# Fitting a nanobody to a strand edge and a helix

An exposed β-strand offers backbone hydrogen bonds to a partner that lines up precisely, while a nonpolar helix face calls for side chains of complementary shape. This site on a DUF1659 domain-containing protein from Peptostreptococcus sets the two side by side, and a nanobody has to fit both at once. All structures here are computed, and each change in binding is a prediction model's assessment of the interface, not a measurement.

Target sequence: MAAIEKTSLKLRLENGVDKNNKKKYATVVVNRINPQVGVEDLQAIGRAVAGLQTLNLVDMSRVETKAI

Starting nanobody: EVQLVESGGGLVQPGGSLTLSCAASGFTVSKYITAWYRQAPGKKRELVAGILSIGATMYMDSVKGRFTISRDNAKNSVYLQMNSLRAEDTAVYYCATNYESSGYYSRPRYDKLLWGQGTLVTVSS

Predicted starting complex, target first:
């Protein structure tokens, strides 16, 4: 089992529509999160970041970097 | 008084670099989220980068790898290093903080942010 060195949180935000009426998205990445942060604290961070701007938050995902 | 003052904007060629500064006075900047926004002519103000009180950094995907946010607690200031600048980066850049909107763990609200007056960055060949 590889050790987790860094944790990032990726937010996907709704950003209008393209020329084919398909939804467009923008992405915000929060880096350098303590890898020991639990799910509840990650969700709180994500909601705080979403509150800093006006686009609708579609989803959040945890991104981890592992030593091999 | 409580305020944020941006500086460091200017005219730069494409591919060039600038460092923006956001000096806070009247409060300790590291206790709050500080973020950089930009507004190009005729466009909505958009989030560019931010730094959380815990030190985690965030970037919109359009600037990731080119812009770096940092904080110097001794100078009570937040910086935005902008590299590999493009014409589309031309905008007035603002810093903002959630000082006014909440306590330490409350959700920041965009309509309650404390704003600076902005500094203009022009990227033109």
């Amino acid at each position: 089992m590889a050790a987790i060195e860094k944790t990032s949180l990726k937010l996907r935000l709704e950003n209008g529509v393209d020329k084919n009426n398909k939804k467009k998205y923008a992405t915000v990445v929060v880096n350098r999160i303590n890898p020991q942060v639990g799910v509840e604290d990650l969700q709180a961070i994500g909601r705080a970041v979403a509150g800093l701007q006006t686009l609708n938050l579609v989803d959040m995902s945890r991104v981890e970097t592992k030593a091999i | 008084e409580v305020q944020l003052v941006e500086s460091g904007g200017g005219l730069v060629q494409p591919g060039g670099s600038l460092t923006l500064s956001c000096a806070a006075s009247g409060f300790t900047v590291s206790k709050y989220i500080t973020a950089w926004y930009r507004q190009a002519p005729g466009k909505k103000r958009e989030l560019v980068a931010g730094i959380l009180s815990i030190g985690a950094t965030m970037y919109m995907d359009s600037v990731k790898g080119r812009f770096t946010i940092s904080r110097d607690n001794a100078k009570n200031s937040v910086y935005l290093q902008m590299n590999s600048l493009r014409a589309e980066d031309t905008a007035v850049y603002y810093c903002a903080t959630n000082y006014e909107s909440s306590g330490y763990y409350s959700r920041p609200r965009y309509d309650k942010l404390l704003w600076g007056q902005g500094t203009l960055v022009t990227v033109s060949s």

Numbering runs sequentially along each chain, with no antibody scheme. Both chains have an L52.

At the start, binder residues T57, Y59 and D61 pair backbone to backbone with target N31, V29 and T27. Binder I33, Y37, M58, P108 and Y110 gather around L52 on the target helix. Each candidate is made from the best design so far.

## Candidate 1: R107S

Predicted binding after R107S is about the same. The arginine, in the binder's CDR3, only grazes target R47, and serine makes no lasting contact, so there seems to be little to lose. The starting design stays.

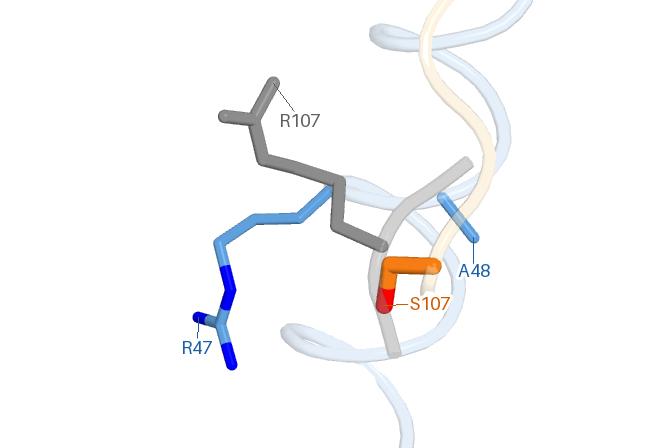
R107S beside target R47 and A48, with the old side chain in gray, the new one in orange and the target in blue. These views use one predicted model apiece and draw its polar contacts as dashes; the text counts only contacts that most of the models share.

## Candidate 2: N98D

For N98D, the affinity prediction is an improvement over the starting design. Neither asparagine nor aspartate at this CDR3 position keeps in touch with the target, so the contacts do not explain the gain. N98D is carried forward.

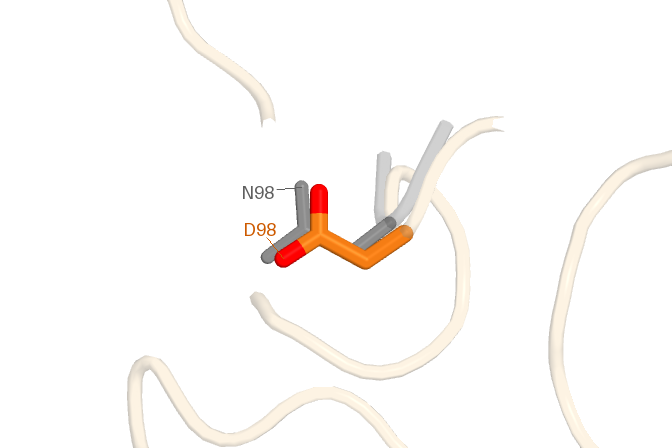
N98D, with no target residue near enough to draw.

## Candidate 3: G55R and Y110W

Modelled binding after G55R and Y110W is far worse than that of the best design so far. Beforehand, G55 in CDR2 brushes target R32, while Y110 in CDR3 forms a backbone hydrogen bond with target G51 and rests against L52, Q53 and T54.

The variant cannot be placed reliably on the target. Arginine might repel R32, or the larger tryptophan ring might not fit at the helix end, but the effects cannot be separated. Both are dropped.

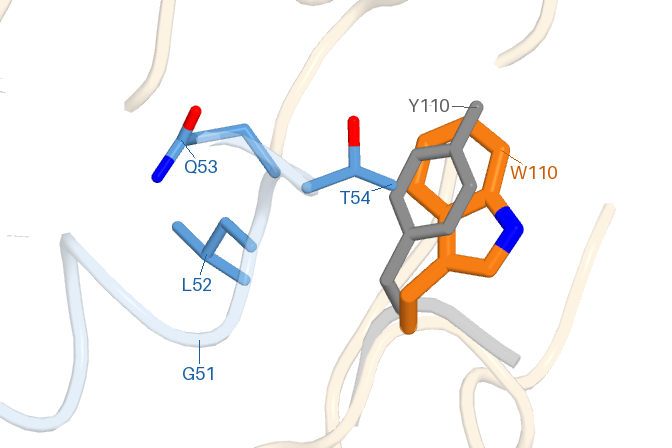
Y110W with target G51, L52, Q53 and T54.

## Candidate 4: P108L

Here's what P108L does to this binder: it sharply lowers predicted affinity. Leucine touches target A48 and L52 just as proline does, but the surroundings shift. Binder Y105 gains contact with target I45 and A48, and binder L113 with target L52. Meanwhile, binder I33 loses target L52, and binder Y110 loses target Q53.

Proline's ring restricts the backbone, so it may hold CDR3 in a shape that suits the helix. It stays.

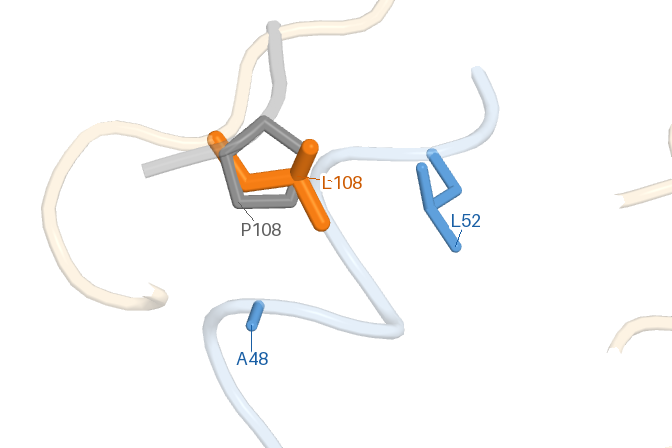
P108L with target A48 and L52.

## Candidate 5: T57Y and M58V

It would seem that T57Y and M58V leave predicted affinity lower. In CDR2, tyrosine keeps the backbone bond to target N31 and adds packing against N31 and R32. Valine retains methionine's contacts with V28 and V30 on the target strand but no longer reaches V49 and L52 on the helix.

Binder L52, I54 and R107 also settle against target V49, I45 and R47, respectively. With contacts both gained and lost, the cause is unclear, and neither substitution is kept.

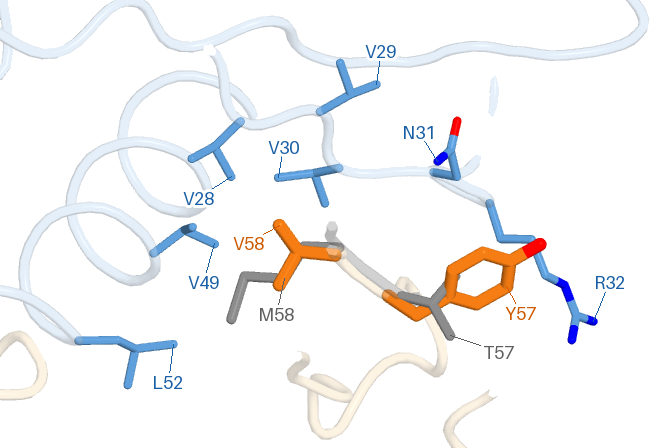
T57Y and M58V with target V28 through R32, V49 and L52.

## Candidate 6: M58V and L113F

Computed binding after M58V and L113F is much weaker. Binder M58 had bridged strand and helix, while L113 in CDR3 had only skimmed target L52. No dependable bound arrangement emerges, so there are no new contacts to inspect. A rigid phenyl ring could crowd the helix, though valine may share the blame. The pair is set aside.

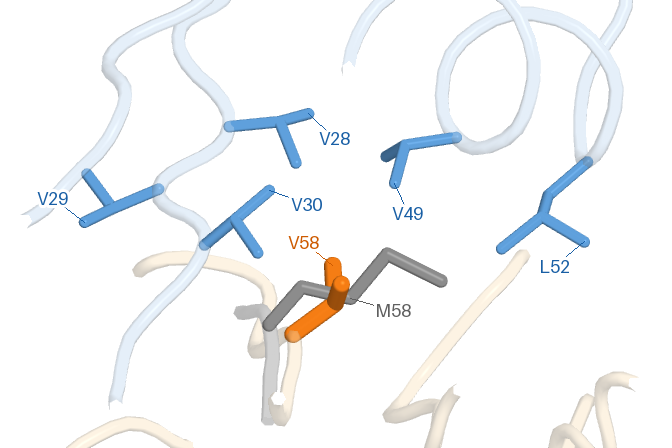
M58V with target V28, V29, V30, V49 and L52.

## Candidate 7: P108M

For P108M, the affinity prediction is a steep decline from the best design so far. Proline sits against target A48 and L52, whereas the methionine variant finds no convincing position on the target. Like leucine, methionine is nonpolar, which suggests that proline's compact, constrained shape matters beyond its greasiness. P108 is retained.

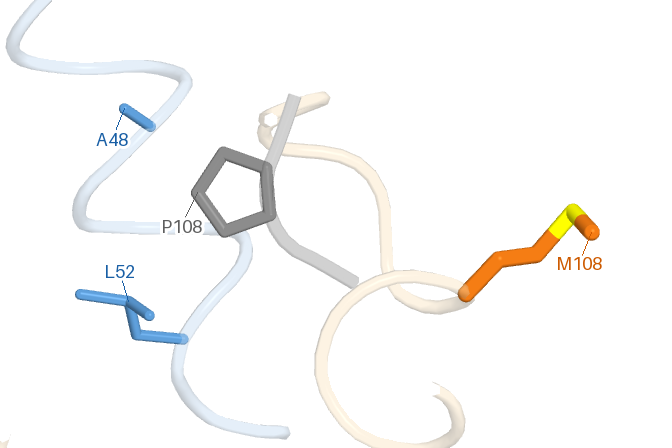
P108M laid onto the earlier design's pose, with target A48 and L52.

## Candidate 8: P108I and Y110F

Predicted binding after P108I and Y110F is worse than that of the best design so far. Isoleucine keeps contact with target A48 and L52 and adds G51. Phenylalanine preserves tyrosine's backbone bond and its packing.

These contacts do not account for the decline. Losing proline's constraint would fit the other results at binder position 108, but the missing tyrosine hydroxyl could matter too. Neither substitution goes forward.

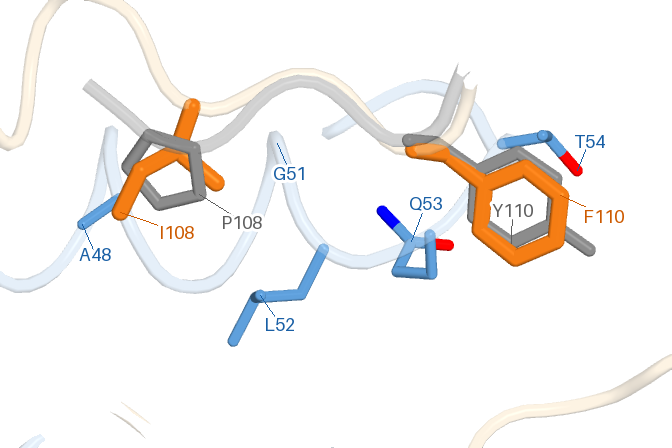
P108I and Y110F with target A48 and G51 through T54.

## Candidate 9: M58A and S106A

Here's what M58A and S106A do together: they raise predicted affinity. Alanine at binder position 58 gives up target V28, V30 and L52, keeping only V49, while binder I54 gains contact with target I45. Position 106 in CDR3 has no persistent contact before or after.

A smaller residue may let CDR2 settle differently against the helix, or S106A may influence the shape of CDR3. Neither can take sole credit, and both join the best design so far.

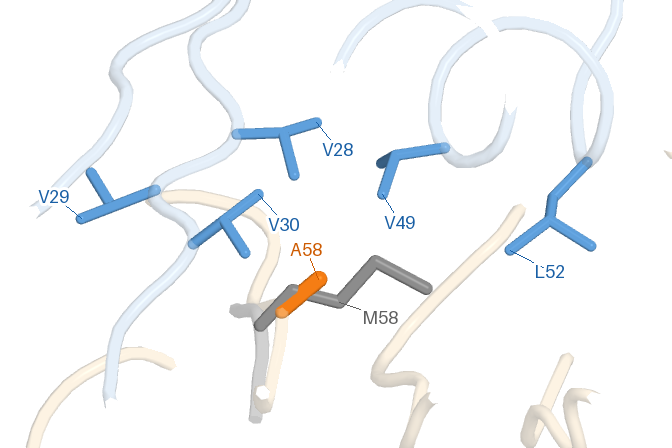
M58A with target V28, V29, V30, V49 and L52.

## Candidate 10: T57D and Y110Q

T57D and Y110Q appear to leave modelled affinity lower. The backbone bonds to target N31 and G51 survive, and binder A58 picks up target V30. Glutamine, however, loses the tyrosine's packing against target L52, Q53 and T54.

A flexible amide is plausibly a poor stand-in for a broad aromatic face, although aspartate may also contribute. The pair is dropped.

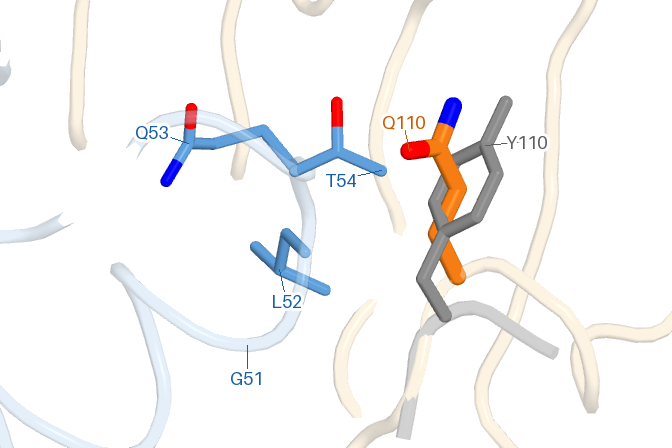
Y110Q with target G51, L52, Q53 and T54.

## Candidate 11: I33L and L113F

Binding after I33L and L113F is predicted to be much weaker. Leucine in CDR1 still touches target L52, and phenylalanine now presses on that same residue, but binder Y110 loses its backbone bond to target G51.

Extra bulk may push CDR3 out of alignment. Both candidates containing L113F fare badly, though neither tests it alone. These substitutions are not kept.

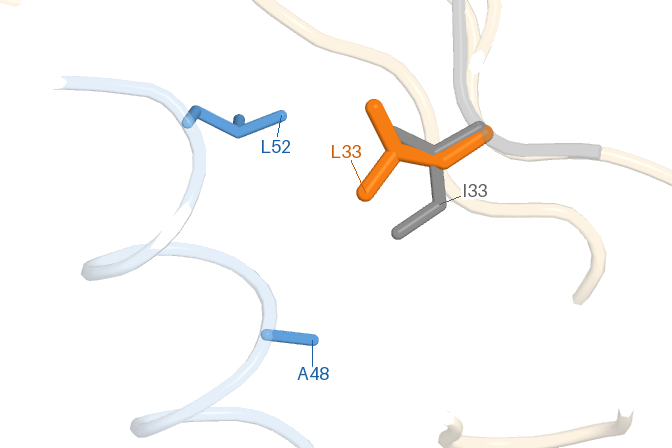
I33L with target A48 and L52.

## Candidate 12: L52M and R107Q

For the binder substitutions L52M and R107Q, predicted affinity shows no real departure from the best design so far. Methionine takes over leucine's contact with target I45, one nonpolar side chain replacing another. Glutamine lies more firmly against target R47 than arginine did, with no evident net benefit. Neither is adopted.

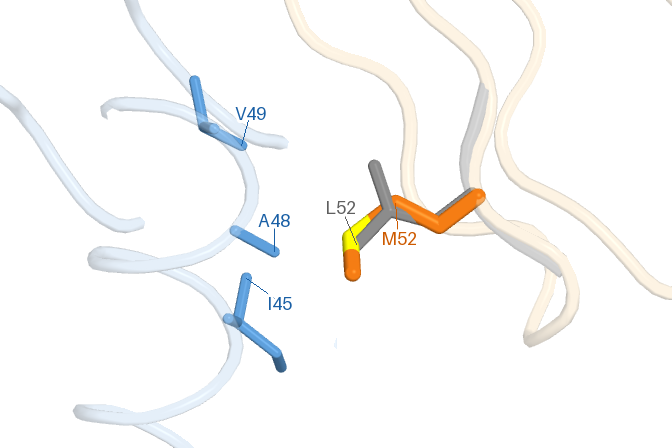
Binder L52M with target I45, A48 and V49.

## Candidate 13: L52V and A56D

Computed binding after L52V and A56D in CDR2 is far worse than that of the best design so far. Binder L52 had rested on target I45, and binder A56 had lightly touched target V30 through I33.

The variant's placement is too uncertain to read contacts from. Valine may be too short for I45, or aspartate may force a charge into a tight space with little water. Both are discarded.

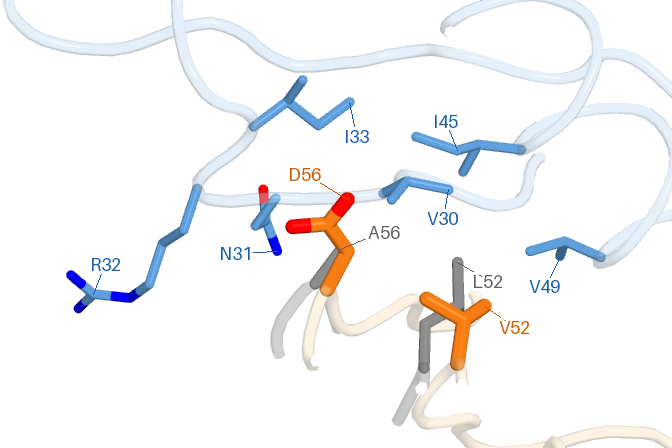
Binder L52V and A56D with target V30 through I33, I45 and V49.

## Candidate 14: T57E and Y59M

Here's what T57E and Y59M do to this binder: they raise its expected affinity. Glutamate keeps the backbone bond to target N31, lies along target R32 and forms a salt bridge with it. Methionine preserves the backbone bond to target V29.

The charge pair is the likeliest explanation. Tyrosine at binder position 57 reached R32 without a negative charge, and the shorter aspartate had the charge but made no bridge. Both substitutions are carried forward.

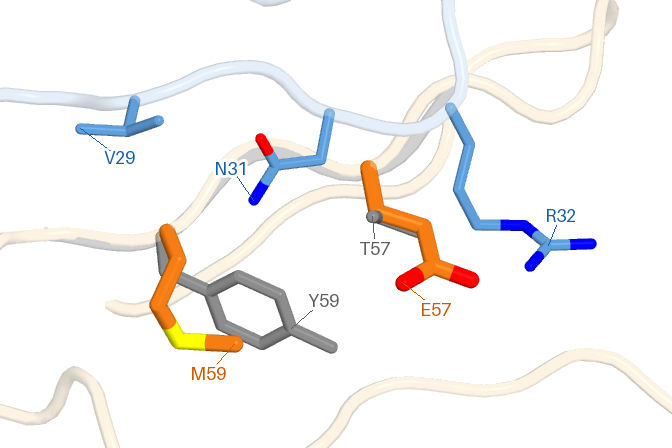
T57E and Y59M with target V29, N31 and R32.

## Candidate 15: L52M and M59F

It would seem that L52M and M59F leave the binder's predicted affinity about where it was. Methionine again covers target I45, and phenylalanine maintains the bond to target V29, which uses only backbone atoms. The best design so far is unchanged.

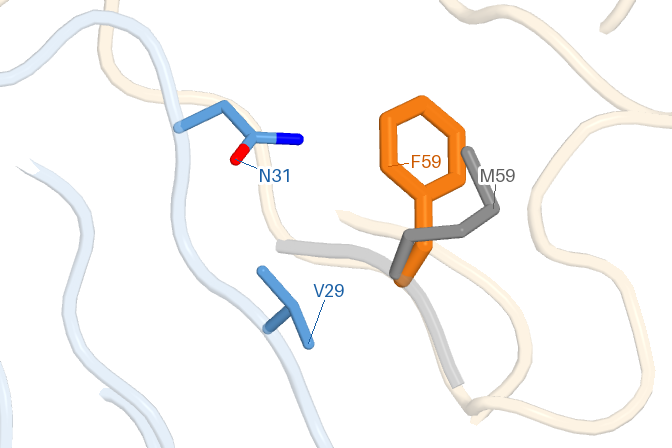
M59F with target V29 and N31.

## Candidate 16: M59Y

Modelled binding after M59Y is about the same. The restored tyrosine keeps the backbone bond to target V29, which binder K64 now also touches. Since undoing Y59M makes little difference, T57E probably supplies the gain in candidate 14. M59 stays.

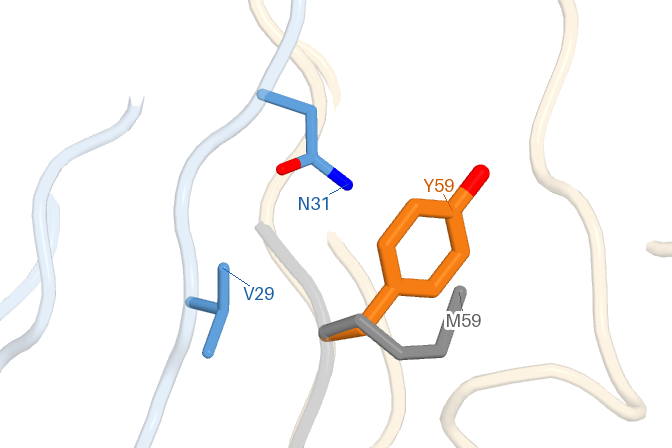
M59Y with target V29 and N31.

## The resulting design

The overall best is candidate 14, which carries T57E, M58A, Y59M, N98D and S106A. Its interface is modelled with confidence, and its predicted binding is far better than the starting nanobody's.

Final sequence: EVQLVESGGGLVQPGGSLTLSCAASGFTVSKYITAWYRQAPGKKRELVAGILSIGAEAMMDSVKGRFTISRDNAKNSVYLQMNSLRAEDTAVYYCATDYESSGYYARPRYDKLLWGQGTLVTVSS

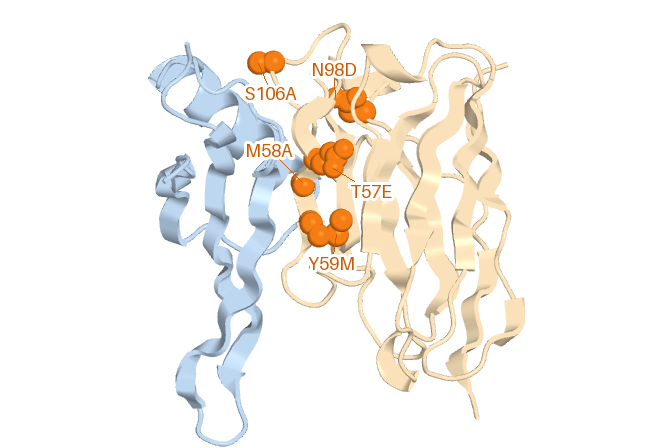
The whole final complex, with the target in pale blue, the binder in pale orange and the side chains that differ from the start as orange spheres.

## What this target wants

Along the strand, the predictions favor backbone pairing from binder positions 57, 59 and 61, with glutamate at 57 to reach target R32. Binder position 59 accepts methionine, tyrosine or phenylalanine. Alanine is favored at 58, at least alongside A106, and aspartate at 98 helps without steady target contact.

On the helix, they favor surrounding target L52 with binder I33, Y37, a rigid P108 and an aromatic Y110 that keeps its backbone bond to target G51. Target I45 suits nonpolar partners: leucine or methionine at binder position 52, and isoleucine at 54.

The clearest thing to avoid is replacing binder P108. The predictions also disfavor G55R, A56D, L52V, M58V, I33L, L113F, Y110W and Y110Q, though each was tried only in a pair and its individual cost is uncertain.